The target is a nucleotidyltransferase domain-containing protein from Bacillota.

Target sequence: MDILTVLNSKDIIVKKITHHIELFNTFKKVYLFGSIVSKKRNPNDVDLLLIYEEFSSELLKDLDMIRTVFNQLYGLSFDLNVLSEAEEKESNFLGRLNSNYLRIK

Starting nanobody, numbered sequentially rather than by an antibody scheme: EVQLVESGGGLVQAGGSLRLSCAASGFTFSTNSFGWYRQAPGKQRVVVASIQSRGRTAYSNSVKGRFTISRDNAKNTVYLQMNSLKPEDTAVYYCAKGHSDLRGFSDEFVDYWGQGTQVTVSS

Here is the predicted structure of the unmutated complex.
Amino acid sequence: MDILTVLNSKDIIVKKITHHIELFNTFKKVYLFGSIVSKKRNPNDVDLLLIYEEFSSELLKDLDMIRTVFNQLYGLSFDLNVLSEAEEKESNFLGRLNSNYLRIK
Amino acid sequence: EVQLVESGGGLVQAGGSLRLSCAASGFTFSTNSFGWYRQAPGKQRVVVASIQSRGRTAYSNSVKGRFTISRDNAKNTVYLQMNSLKPEDTAVYYCAKGHSDLRGFSDEFVDYWGQGTQVTVSS
């Protein structure tokens, strides 16, 4: 089994994010989506949707830490999408994914 | 030392086109996301389009199909091609460097703003 395929599997990514769930404290909801969920091809990046309720400077610190920690520990590159609850509802971001997502938090 | 300098604004008749440019300096261009925002008179500044380091784009519903954001990493420049312009597009347009490589719709995630360039669309 290819080590890169194992490291990027949906179940492995969810386990790694859950292990560090405290890094996501400022976000109300966390979703995994994109090619790793759809299983249509080998993913190049891991797509995350992070939903916050109210903006704070701690959100910025958490974004920086999330990117740094997962890159240093696992070599993972996240494609971070950050929306407020109002922005997600207005854009219908989750609806446009046609259930091809997984809620982690 | 960070600079974002917009150009290409002006007066244009409805149905016309303009191309805005944003020359960036003072930071690593190729690893960052950028956006174009606009502020119409008496309104809040709102996102028009954004582009991530790897070329992913997002557009507000009001400009989809008419505006195109692009980037040229060799020239450290972000562009906004605006076609089929309407009077409602009249605004000051701002170039913005996003925090990290985010795809965002809110100005709360902007690290640096340009000074803005006026676009006026006459009927």

None of these binders has been made or tested, so every structure and outcome is a prediction.

## Candidate 1

We begin with R56K/S100I, which is expected to reduce affinity. In the starting design, our first template, R56 in CDR2 forms salt bridges with target D47 and D79, while S100 in CDR3 hydrogen-bonds to target R67. Lysine keeps the charge, but isoleucine has no hydroxyl for that hydrogen bond. The candidate cannot be placed reliably on the target, so the cause stays open.

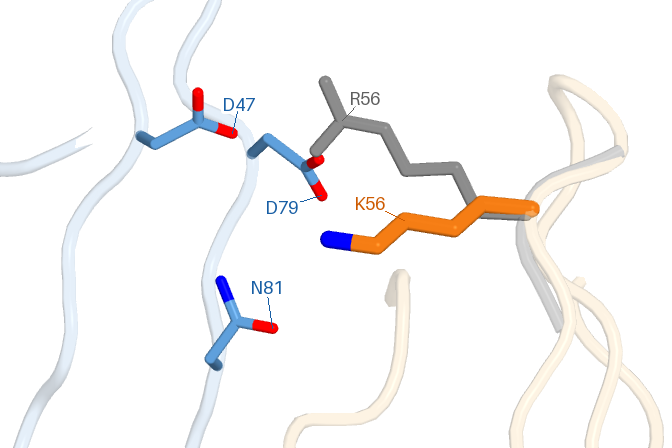
R56K is laid onto the template's pose, with the old side chain gray, the new one orange, and target D47, D79 and N81 blue. The close-ups each come from a single predicted structure, whose polar contacts are dashed; some don't hold up in repeat predictions, and the text doesn't count them.

## Candidate 2

S100G/F105I is expected to hurt binding. Both changes lie in CDR3: glycine removes the hydroxyl near target R67, and isoleucine replaces the ring resting on target L83. Lost contact and a floppier loop are plausible costs, though the new binding geometry is uncertain.

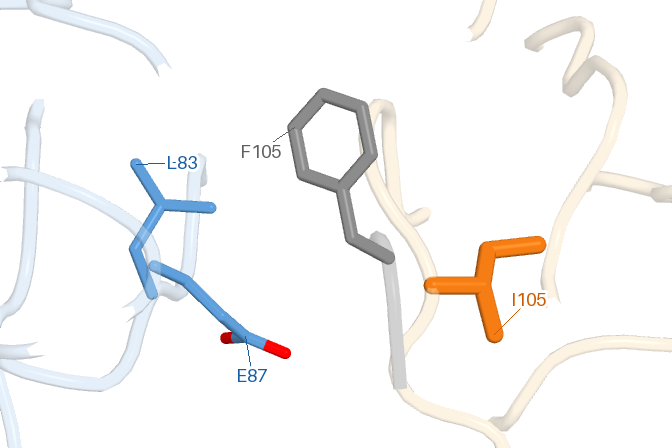
F105I is overlaid on the template's pose beside target L83 and E87.

## Candidate 3

With R54H/L102N, we expect reduced affinity. The template's R54, in CDR2, pairs with target D45, and its L102, in CDR3, lies against target L63 and L80. No dependable complex emerges, but a mostly neutral histidine would weaken the charge pairing, and asparagine would put a polar amide among leucines.

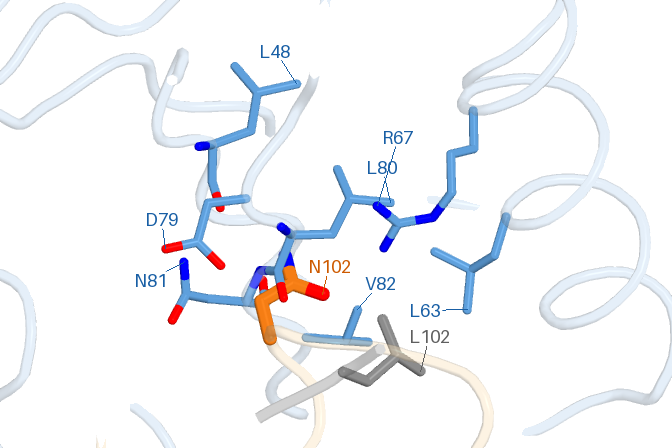
L102N is laid onto the template's pose near target L63, L80 and V82.

## Candidate 4

Next comes L102I/S106G, a CDR3 pair expected to hurt. Isoleucine moves the branch point of the side chain facing target L63 and L80, while glycine replaces a serine that only grazes target Y52 and E87. These look like mild changes, and without a trustworthy pose the contacts do not explain the result.

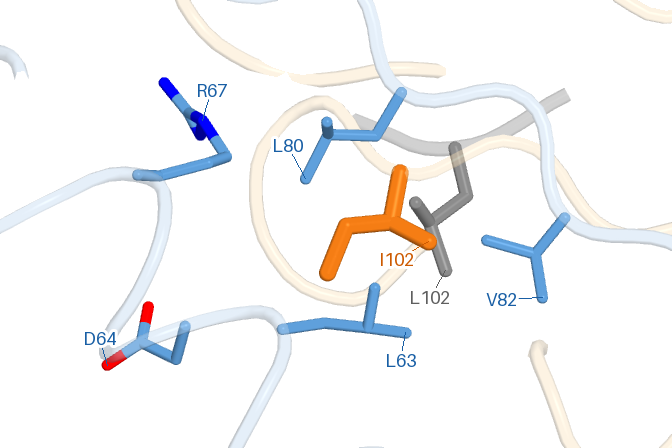
L102I is shown among target L63, R67, L80 and V82.

## Candidate 5

H99F/F109E is expected to reduce affinity. In the template's CDR3, H99 touches target L60 and hydrogen-bonds to target D64, a bond phenylalanine cannot make. Binder F109 nestles among target Y52, F55, L60, L63 and V82, where burying a glutamate would probably be costly. That is chemical inference, since this candidate's placement is unresolved.

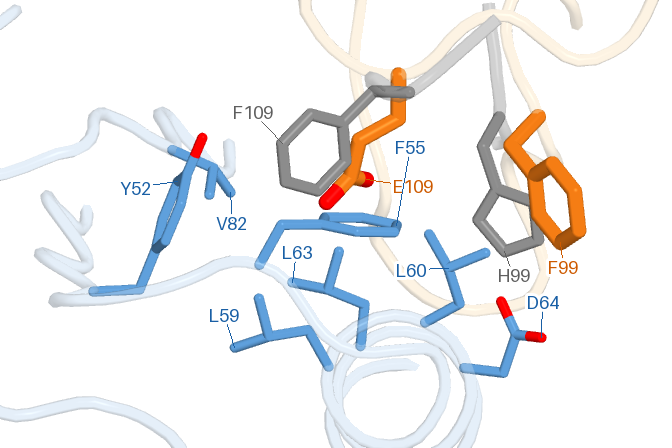
H99F/F109E is superimposed on the template's pose, with target Y52, F55, L60, L63, D64 and V82.

## Candidate 6

R56K/F109M is expected to leave affinity about the same, so the template stays. K56 keeps the salt bridge to target D79 but not D47, and M109 lies against target F55, L59, L60 and V82.

Elsewhere, binder R103 picks up target D47, and the backbones of binder Y59 and G104 bond to target R96 and N81, respectively. Binder H99 and S100 lose their hydrogen bonds to target D64 and R67. Gains and losses may cancel, and the hydrophobic patch seems to accept a flexible, nonaromatic side chain.

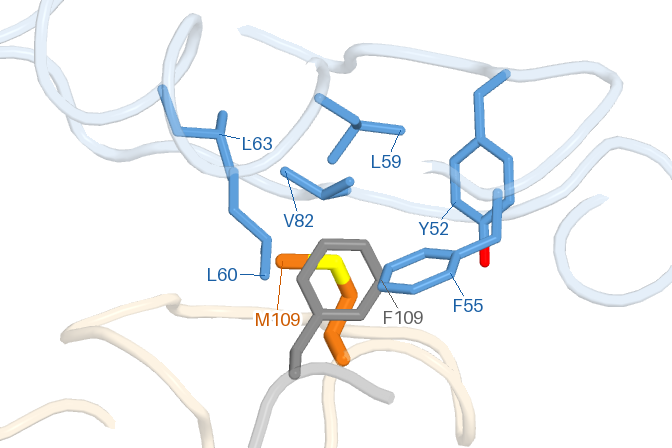
F109M faces target Y52, F55, L59, L60, L63 and V82.

## Candidate 7

We expect L102E/S106Y to hurt binding. Glutamate brings a charge to the spot where leucine meets target L63 and L80, and tyrosine adds a large ring where serine skims target Y52 and E87. Either buried charge or crowding could be responsible, and we have no reliable structure to decide between them.

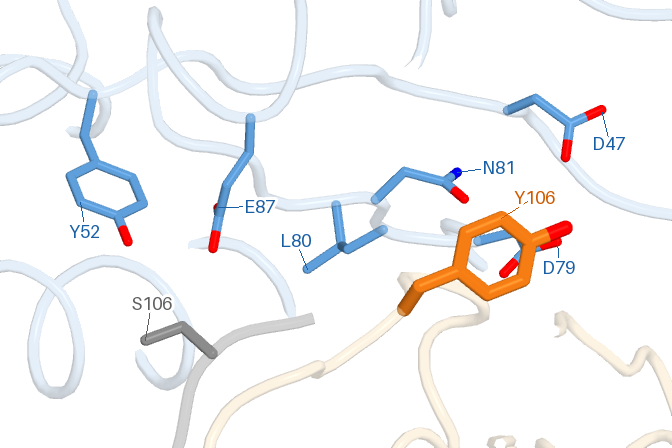
S106Y is placed on the template's pose, with target residues including Y52, N81 and E87.

## Candidate 8

The pair L102Y/F105V is expected to lower affinity. The side chain facing target L63 and L80 grows, while the one covering target L83 shrinks. We might be overfilling one site and underfilling the other, although the modelled arrangement is too uncertain to show it.

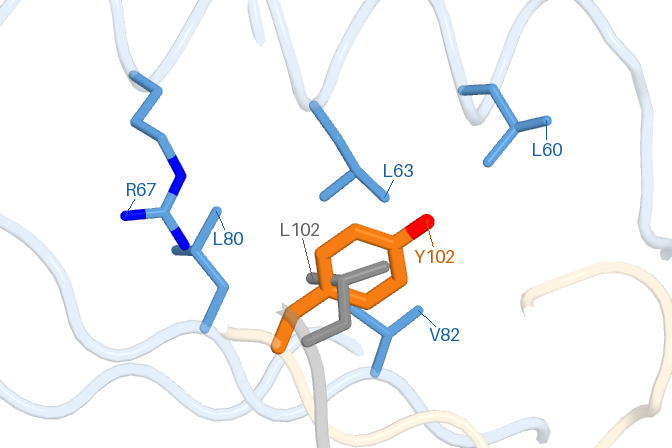
L102Y appears with target L60, L63, R67, L80 and V82.

## Candidate 9

R103K/E108S, both in CDR3, is expected to hurt. In the template, R103 brushes target L80 and N81, and E108 leans on target F55. Serine may be too short to reach that ring, and lysine offers fewer hydrogen-bonding options than arginine. With no settled pose, we cannot blame either alone.

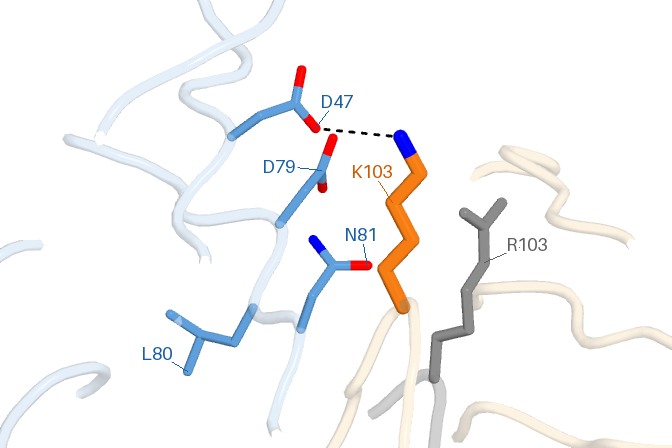
R103K is drawn beside target D47, D79, L80 and N81.

## Candidate 10

Q52L/L102V is expected to enhance affinity. In CDR2, Q52 hardly reaches target D79 and L80, whereas L52 rests against D79. V102 keeps the contacts with target L63 and L80 and adds V82.

Nearby, binder S100 switches its hydrogen bond from target R67 to D64 while still touching R67, and binder R103 gains a hydrogen bond to target N81. The smaller valine may let CDR3 settle more snugly, but the two changes share the credit. Both enter the new template.

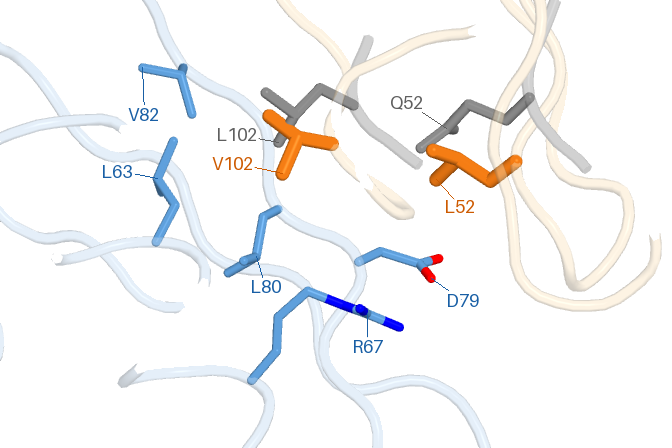
Q52L/L102V is shown with target L63, R67, D79, L80 and V82.

## Candidate 11

Against this template, S100D/R103K is expected to reduce affinity sharply. Binder S100 bonds to target D64, so aspartate would bring two negative charges together. Binder R103 pairs its backbone with the target strand at L80 and V82 and also bonds to N81. Lysine could keep the backbone pairing but might lose that last bond. These remain inferences, as no convincing complex is predicted.

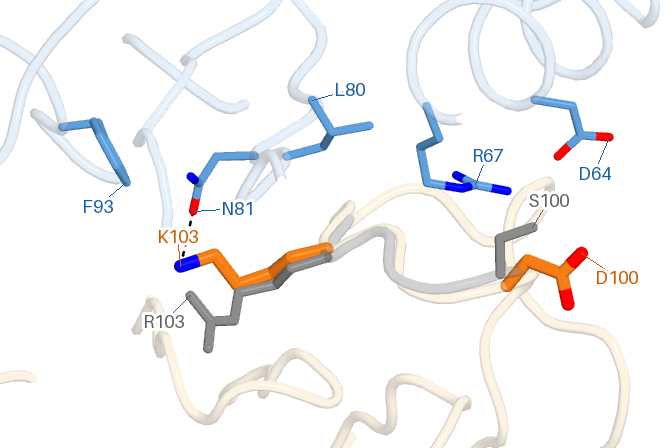
S100D/R103K appears alongside target D64, R67, L80 and N81.

## Candidate 12

S106N/E108I is expected to hurt a great deal. Asparagine enlarges a residue at the fringe of target Y52 and E87, and isoleucine replaces the glutamate lying on target F55. A hydrophobic residue beside a ring sounds reasonable, yet the candidate finds no clear binding position. The old contacts do not explain so large a loss.

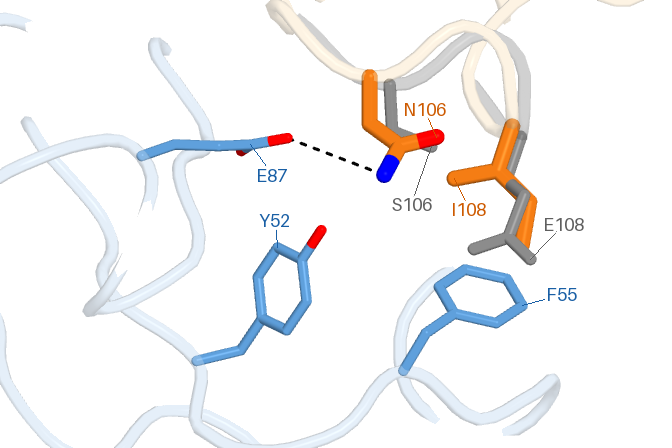
S106N/E108I is drawn with target Y52, F55 and E87.

## Candidate 13

Now take A58Y/E108R, which is expected to enhance affinity greatly. A58 in CDR2 has no steady partner, while Y58 reaches target F93, adding an aromatic contact. R108 lies on target F55 as glutamate did, suggesting that this contact uses the side chain's carbon stem, whatever its charge.

The backbone of binder Y59 gains a hydrogen bond to target R96, framework N61 bonds to the backbone of target S91, and binder R103 settles against target N81. Binder R56 loses its bridge to target D79, and S100 its packing against target R67. The new ring is a tempting explanation, but it is not tested alone. We carry both changes forward.

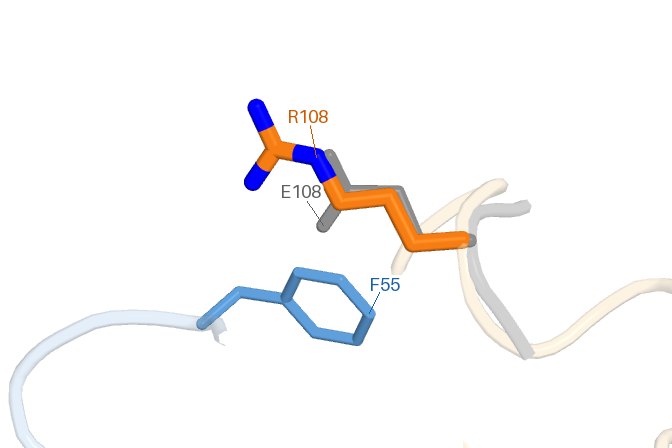
E108R is shown next to target F55.

## Candidate 14

L52I/Y59F, both in CDR2, is expected to reduce affinity. I52 still touches target D79, but F59 only grazes target R96, where Y59 made a backbone hydrogen bond. That bond does not use tyrosine's hydroxyl, so its loss may reflect a small shift of the backbone caused by either change. We keep the template.

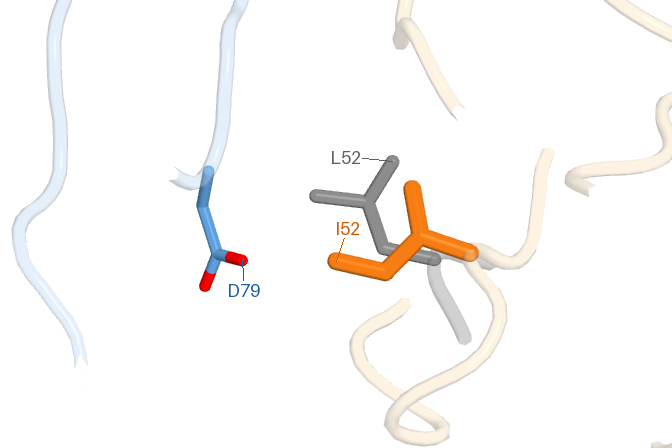
L52I is shown beside target D79.

## Candidate 15

For H99L/S106G, we expect a large reduction in affinity. L99 retains the contact with target L60 but cannot replace histidine's hydrogen bond to target D64. The backbone bond that S106 makes to target E87 in this template also disappears, perhaps because glycine loosens the loop.

The effects reach CDR2, where L52, Y58 and Y59 lose their respective contacts with target D79, F93 and R96. Binder R56 regains its bridge to D79, apparently too little to compensate.

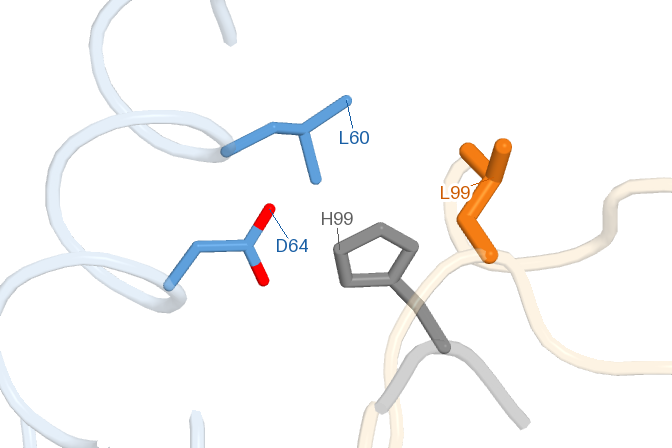
H99L is drawn with target L60 and D64.

## Candidate 16

R56S/R108E is expected to help binding. The template's R56 forms salt bridges with target D45 and D47, whereas S56 scarcely touches target D79. Position 108 returns to its starting glutamate and stays against target F55.

The contacts do not explain why giving up salt bridges should help. Exposed charge pairs often contribute little, because their partners must shed water to form them, but the gain could come from either change. This candidate becomes the template.

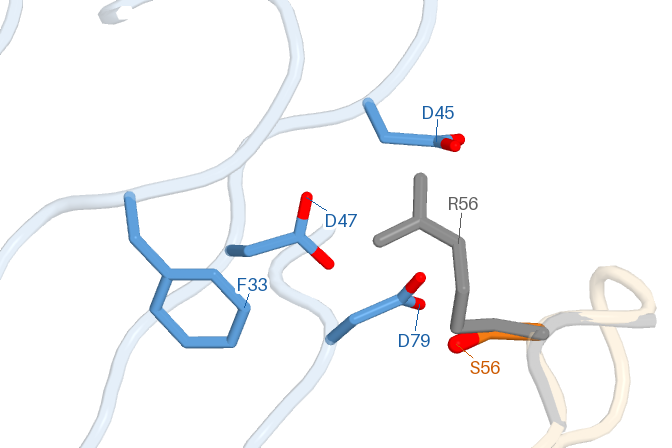
R56S appears with target F33, D45, D47 and D79.

## Candidate 17

L52Y/V102I is expected to reduce affinity. Binder Y52 keeps the contact with target D79 and adds hydrogen bonds to target N81 and the L80 backbone. Binder Y58 bonds to target R96, while binder F105 gains backbone pairing with target V82 and contact with F93.

However, I102 leaves target L80 and V82, touching L63 and R67. Binder S100 loses its bond to target D64, and the S100 and D101 backbones both release target R67. The larger side chain may displace this stretch of CDR3, though tyrosine could contribute too. New hydrogen bonds need not outweigh what is lost, and the template stays.

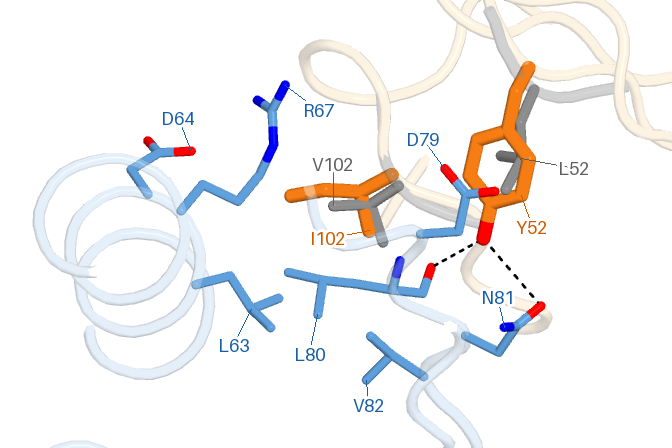
L52Y/V102I is shown among target L63, D64, R67, D79, L80, N81 and V82.

## What the predictions favor

The best design overall is candidate 16, which differs from the start by Q52L/R56S/A58Y/L102V and is expected to bind far more strongly.

Its sequence is: EVQLVESGGGLVQAGGSLRLSCAASGFTFSTNSFGWYRQAPGKQRVVVASILSRGSTYYSNSVKGRFTISRDNAKNTVYLQMNSLKPEDTAVYYCAKGHSDVRGFSDEFVDYWGQGTQVTVSS

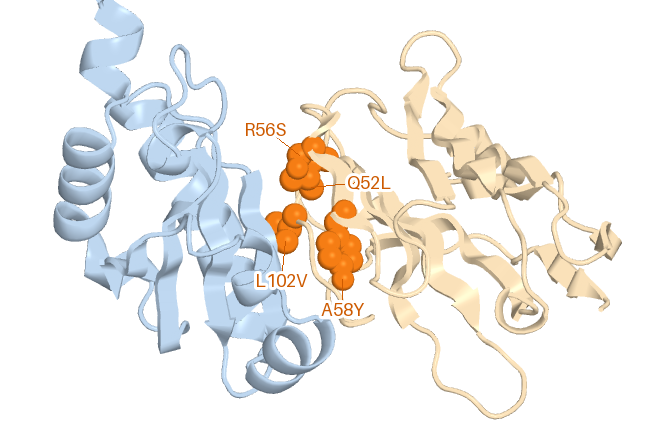
The whole final complex shows the target in pale blue, the binder in pale orange, and side chains that differ from the start as orange spheres.

In this confidently predicted interface, CDR3 carries most of the contact. The predictions favor a compact valine at 102 against target L63, L80 and V82, and a large hydrophobic residue at 109 for the patch around target F55 and L60. Phenylalanine fills that role, and methionine appears tolerable. Binder F105 covers target L83 and E87, while either glutamate or arginine at 108 can lie along target F55.

Around that core, they favor keeping the hydrogen bonds: binder H99 and S100 to target D64, R103 to target N81, and the CDR3 backbone to target R67, L80, V82 and E87. In CDR2, the favored combination has L52 against target D79, a positive R54 bridging target D45 and D79, an aromatic Y58 on target F93, and Y59 with its backbone bonded to target R96. Position 56 can be small and neutral.

Because the changes come in pairs, the cautions are tentative. The predictions lean against acidic residues at binder positions 100, 102 and 109, against polar or bulky residues or isoleucine at 102, and against shrinking F105, replacing H99 or S106, or putting serine or isoleucine at 108.